# Reading Mutations in a Minibinder Against a DUF3775 Protein

The target, a DUF3775 domain-containing protein from Alphaproteobacteria: MDELTINSEYMRRLLEKLRAVMGREGEVMPDIAGNASDDERPATLQETPGDLLLQELTEEIEAMDDDHKHELVALMWLGRGDFSAAEWPEAMSLAAERHDGPTSRYLLSHPRVADQLASGLEELGYSHVLQDGLY

The starting 72-residue minibinder: SNEETERFVFDRLLPKDRPGFRRLVASLRAQREAGLRALGGDDDARAIFERDFAEYADSAMLRFLKNARRAN

Predicted starting complex, target first:
Amino acid sequence: MDELTINSEYMRRLLEKLRAVMGREGEVMPDIAGNASDDERPATLQETPGDLLLQELTEEIEAMDDDHKHELVALMWLGRGDFSAAEWPEAMSLAAERHDGPTSRYLLSHPRVADQLASGLEELGYSHVLQDGLY
Amino acid sequence: SNEETERFVFDRLLPKDRPGFRRLVASLRAQREAGLRALGGDDDARAIFERDFAEYADSAMLRFLKNARRAN
Repeated sequence: MDELTINSEYMRRLLEKLRAVMGREGEVMPDIAGNASDDERPATLQETPGDLLLQELTEEIEAMDDDHKHELVALMWLGRGDFSAAEWPEAMSLAAERHDGPTSRYLLSHPRVADQLASGLEELGYSHVLQDGLY
Repeated sequence: SNEETERFVFDRLLPKDRPGFRRLVASLRAQREAGLRALGGDDDARAIFERDFAEYADSAMLRFLKNARRAN
């Protein structure tokens, strides 16, 4: 009866990367969504460490299995309060129906995504993912 | 830009399939523009509003889709 199939260690590291990217005062995050159609020639073409991390994170998310991508989206929705844990199958089904574009772009357009994923894990009963495996 | 960011979010939620959804999107865009007008040139307040509104709008569109599925 596993509701979540993403590997726990992988999820933990993903959250760490998301917090690192999103916690930098939002400077880097808006560029993915805001520059896609309006920006033929970005004003600042420089490769900061944050830009490389953002690119790596984007590629990592897009390489995930589709079921895992849907779990990320549904977890964010749970953490926002859009679905309850009892509604998890419905959230998963709706996440699967939203194949309009890159999951990475959707998730990274939400500045609070890391906190929302963490809240979603707690709501779903996966709080152990948020704690290190020291023991 | 903000317009491109919101267009990406709206398009991803399948706006073409539901006539009521298109009305919701138009209402959300109007609410965003009114909110930005109310804040004038306060860049910090506008940035906070944009962040919060994008999340609000996404949740509103998601609730519409959730309710539409349940109506079947």

The binder's first and third helices face a site where target W77, F83, L94 and Y106 lie among charged residues, including R80, D82, E87 and R112. All structures and binding effects here are computed, not measured. Each design mutates the template, the best binder so far, and contact partners always belong to the target.

## L62->Y and R70->N

In helix 3, L62 rests against target W77 and D82, while R70 pairs with E87 and E90. What do L62->Y and R70->N do?

They are predicted to destabilize the complex greatly, leaving no reliable pose. Tyrosine may be too bulky, and asparagine cannot form salt bridges.

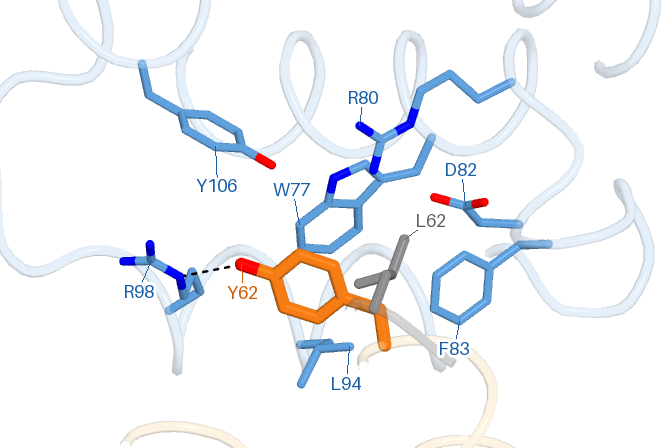
L62->Y near target W77 and D82, with the old side chain gray, the new orange and target residues blue. Here and below, any dashes link polar atoms that lie close in one sampled model; the discussion ignores those that don't recur across predictions.

## V9->A and L62->S

V9, in helix 1, has no steady partner, whereas L62 touches W77 and D82. What follows from shrinking both with V9->A and L62->S?

Strong destabilization is predicted, with no dependable placement. Serine probably offers W77 too little hydrophobic surface, though alanine may also contribute.

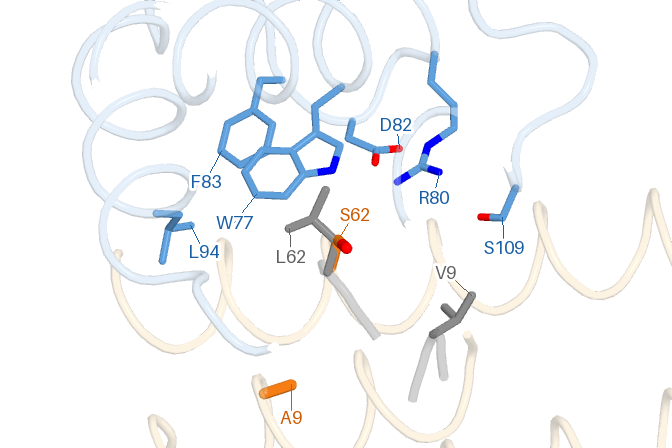
L62->S and V9->A, with target W77, D82 and S109.

## D52->Y and R70->D

Helix 3's D52 forms a salt bridge with R112, as R70 does with E87 and E90. How do D52->Y and R70->D fare?

The pair is predicted to destabilize the complex. Y52 lies against R112, but the binder shifts and its L65 leaves L94. Repulsion between D70 and target E90 is a plausible cause.

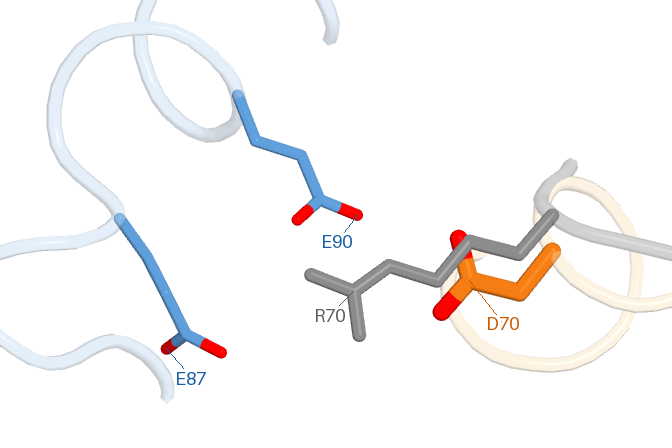
R70->D beside target E87 and E90.

## D58->T

Midway along helix 3, D58 pairs with R80, hydrogen-bonds to Y106 and touches H110. What does D58->T change?

This mutation alone is predicted to destabilize the complex severely, and no credible pose emerges. The site apparently needs the carboxylate's charge and geometry.

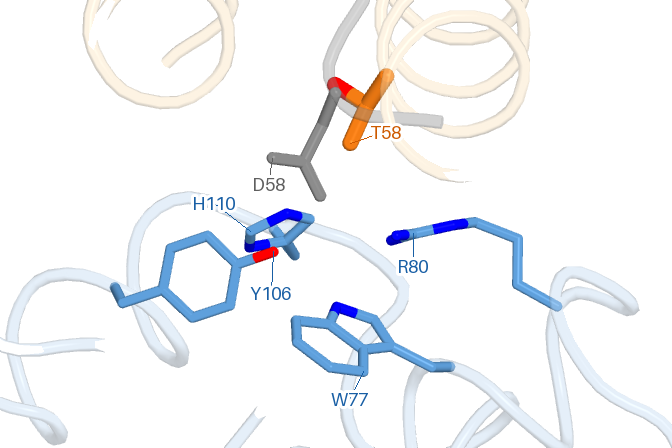
D58->T among target R80, Y106 and H110.

## L62->I

L62 meets W77 and D82. What happens when L62->I moves its branch point?

The complex is predicted to be much more stable, and this design becomes the template. I62 keeps both partners and adds F83. As the pose shifts, binder E4 pairs with R105, and F8 reaches L94 and E97. Isoleucine's shape probably fits the aromatic patch better.

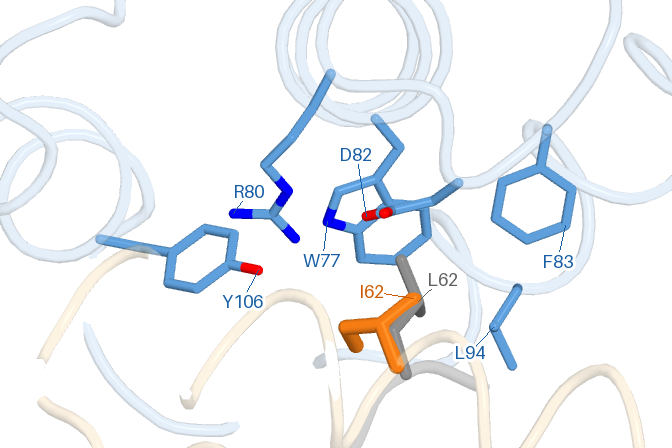
L62->I beside target W77, D82 and F83.

## E55->A

Helix 3's E55 now touches P111, pairs with R112 and hydrogen-bonds to Q116. How much does E55->A matter?

Predicted stability is essentially unchanged, so the template keeps E55. Alanine touches H110, while binder D52 loses R112 and D58 loses H110. Glutamate's polar contacts may barely repay the cost of shedding water.

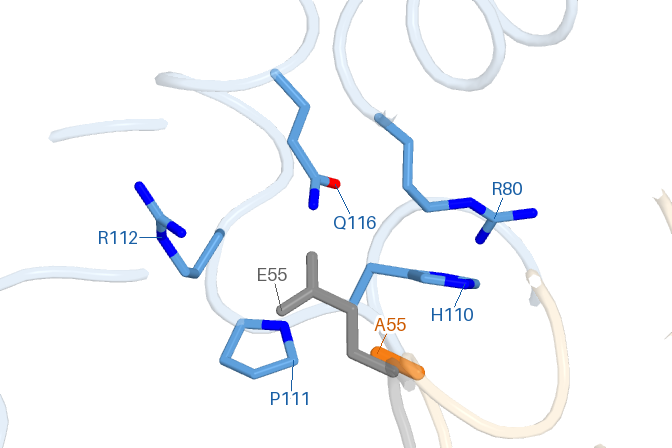
E55->A near target H110, R112 and Q116.

## E4->R, D58->G and I62->K

Helix 1's E4 pairs with R105, D58 holds R80 and Y106, and I62 covers the aromatic patch. What comes of E4->R, D58->G and I62->K?

Together they are predicted to destabilize the complex sharply, with no trustworthy pose. Charge reversal, a missing carboxylate or a buried lysine could each be responsible.

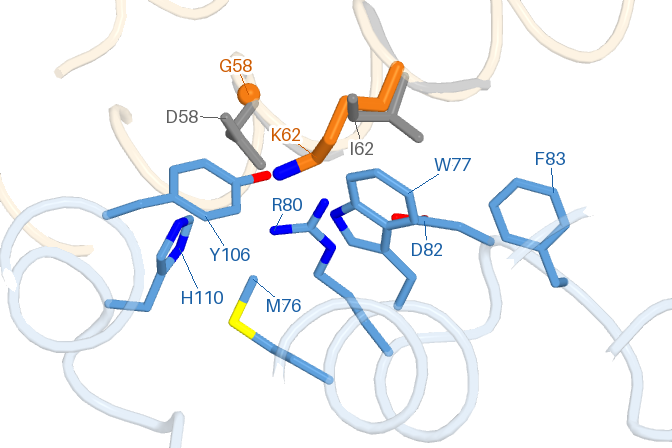
I62->K and D58->G laid onto the template's pose, near target W77, R80 and Y106.

## F8->I and R51->Q

Helix 1's F8 lies across L94, E97 and R98, and helix 3's R51 touches P111. Where do F8->I and R51->Q lead?

A large predicted destabilization follows. Q51 retains P111, but I8 reaches only R98 and D100, making the lost ring the likelier cause.

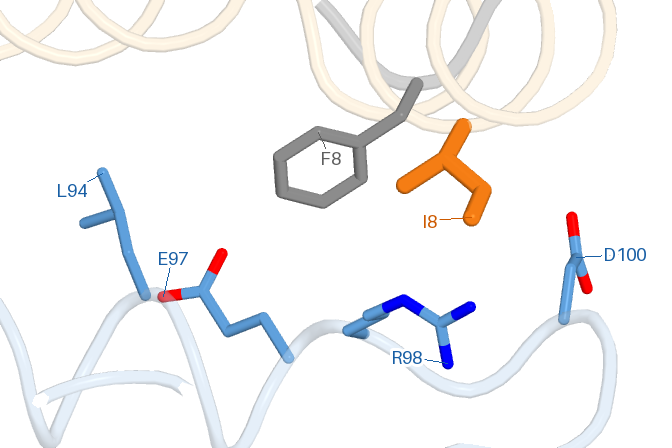
F8->I near target L94, E97, R98 and D100.

## R51->K and A54->F

R51 rests on P111, while A54, one turn along, lacks a steady partner. What is the effect of R51->K and A54->F?

They are predicted to stabilize the complex, and both enter the template. K51 keeps P111, F54 settles against S109 and H110, and binder E55 gains a hydrogen bond to R112's backbone. The ring's added packing may explain this, though neither mutation is tested alone.

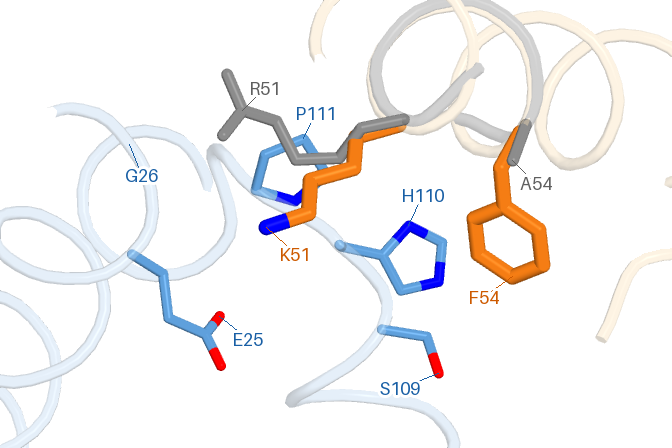
R51->K and A54->F beside target S109, H110 and P111.

## E4->S, I62->F and R70->K

E4 pairs with R105 and R70 with E87, while I62 contacts W77, D82 and F83. How does the interface respond to E4->S, I62->F and R70->K?

The prediction is a far less stable complex. K70 preserves its salt bridge, but S4 only grazes R98, and F62 trades D82 and F83 for R98. Both the lost charge pair and the larger ring are suspects.

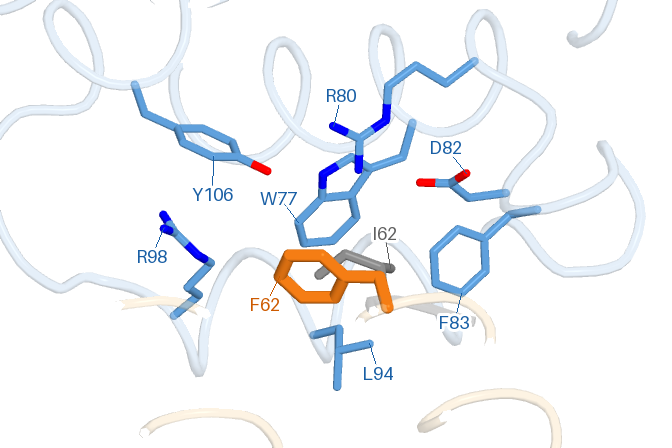
I62->F among target W77, F83 and R98.

## D52->A, D58->P and R70->K

D52, D58 and R70 form salt bridges with R112, R80 and E87, respectively. What about D52->A, D58->P and R70->K?

This design is predicted to destabilize the complex heavily and has no convincing pose. Proline probably distorts helix 3, compounding the loss of two carboxylates.

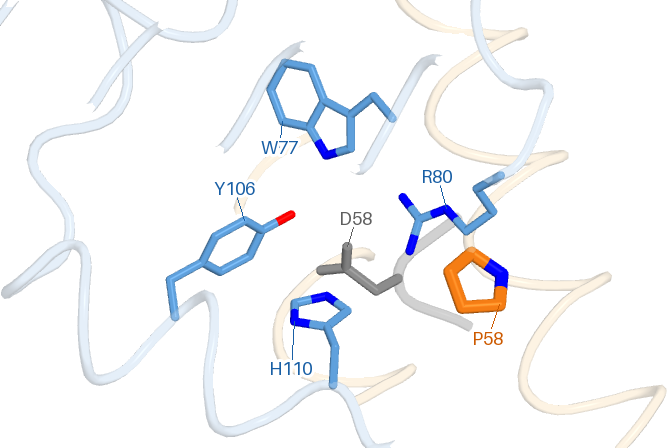
D58->P near target R80, Y106 and H110.

## T5->Y

In helix 1, T5 hydrogen-bonds to R98. What does T5->Y bring?

It is predicted to destabilize the complex. Y5 finds no lasting partner, and binder F8 moves from L94, E97 and R98 to R105 and S109. The small threonine may help position helix 1.

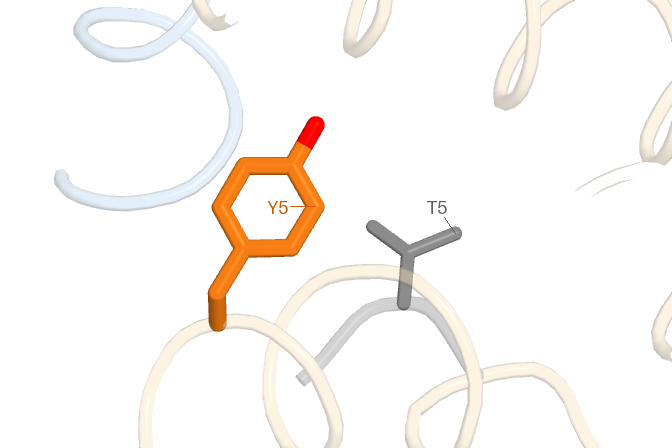
T5->Y, with the old binder laid onto the new pose and no target residue close enough to draw.

## K51->R, D52->Y and E55->D

K51 touches P111, D52 pairs with R112, and E55 contacts P111, R112 and Q116. How do K51->R, D52->Y and E55->D play out?

The combination is predicted to stabilize the complex and becomes the template. R51 keeps P111. Y52 nestles against E27, P111 and R112, hydrogen-bonding to E27's backbone, while D55 pairs with R80 and hydrogen-bonds to H110 and Q116. Broader loop coverage and a better-placed carboxylate may both help.

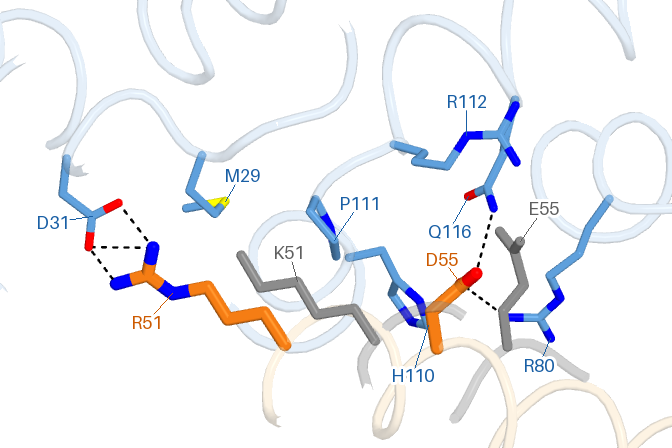
E55->D and K51->R near target R80, H110, P111 and Q116.

## D44->R, Y52->D and D55->E

Helix 3's D44 brushes target N35, Y52 spans E27, P111 and R112, and D55 links R80, H110 and Q116. What results from D44->R, Y52->D and D55->E?

Destabilization is predicted. R44 merely skims target G26, while D52 and E55 both pair with R112. Those bridges seem not to replace the E27, R80 and H110 contacts.

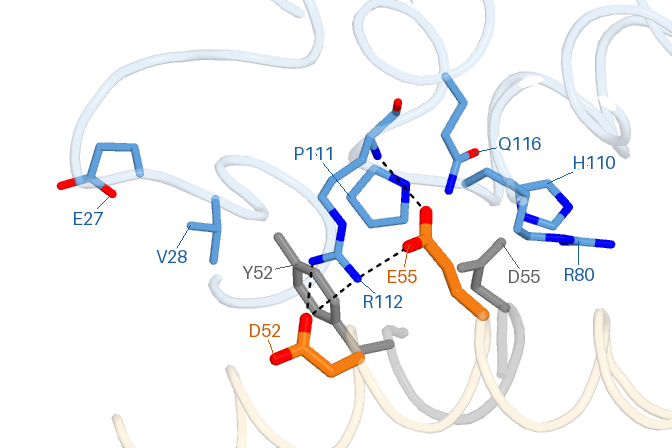
D55->E and Y52->D near target E27, R80 and R112.

## D55->Y and R70->P

D55 pairs with R80 and bonds to H110 and Q116, while R70 pairs with E87. What should we expect from D55->Y and R70->P?

They are predicted to destabilize the complex greatly. Y55 only leans on R80, P70 has no steady partner, and the shifted binder loses contacts through E4 and T5. Tyrosine likely breaks the polar network, and proline may fray the helix.

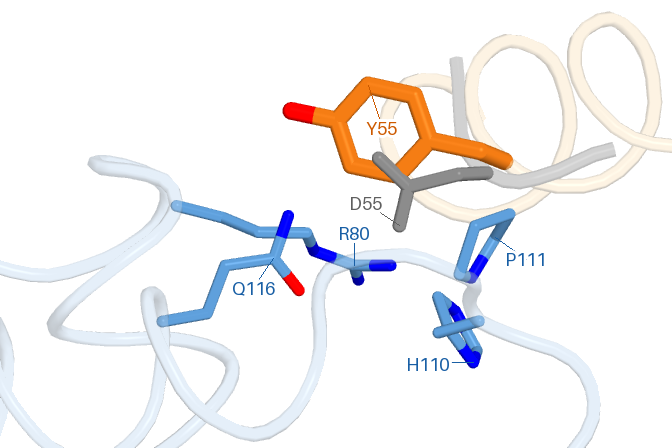
D55->Y among target R80, H110 and Q116.

## F54->P and R70->N

F54 covers S109 and H110, and R70 bridges to E87. How do F54->P and R70->N compare?

Predicted stability falls steeply. P54 loses both partners, N70 scarcely reaches E90, and the pose shifts, detaching binder T5 from R98. Lost packing, a kinked helix and the missing charge could all contribute.

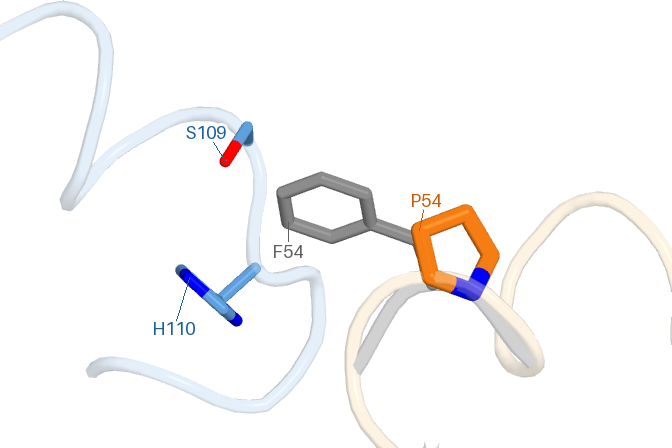
F54->P beside target S109 and H110.

## What this target wants

The best design carries D52->Y, A54->F, E55->D and L62->I, and is predicted to form a far more stable complex than the start: SNEETERFVFDRLLPKDRPGFRRLVASLRAQREAGLRALGGDDDARAIFERYFFDYADSAMIRFLKNARRAN

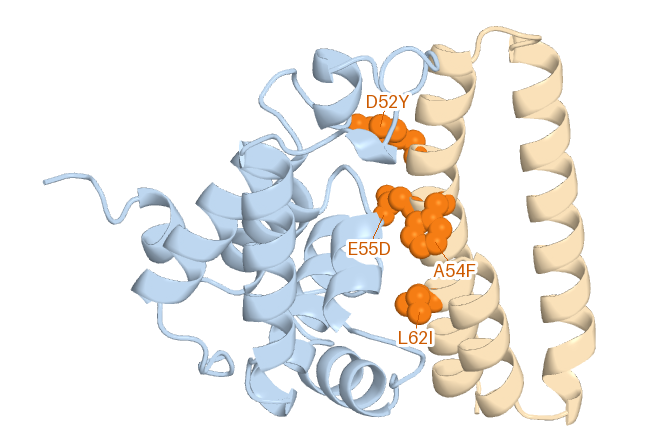
The final complex, with the target pale blue, the binder pale orange and side chains that differ from the start as orange spheres.

The predictions most clearly favor two helix 3 residues: aspartate at 58, facing target R80 and Y106, and isoleucine at 62, against W77 and F83. In helix 1, they prefer threonine to tyrosine at 5, beside R98.

Evidence from combined mutations is less direct. It favors aromatic rings at binder positions 8, 52 and 54, which cover target L94, R112 and H110, respectively. It also supports a short acid at 55 near R80, an acid at 4 near R105 and a positive charge at 70 near E87.

The predictions argue against replacing D58, putting aromatic or polar residues at 62, placing an acid at 70, or introducing proline into helix 3.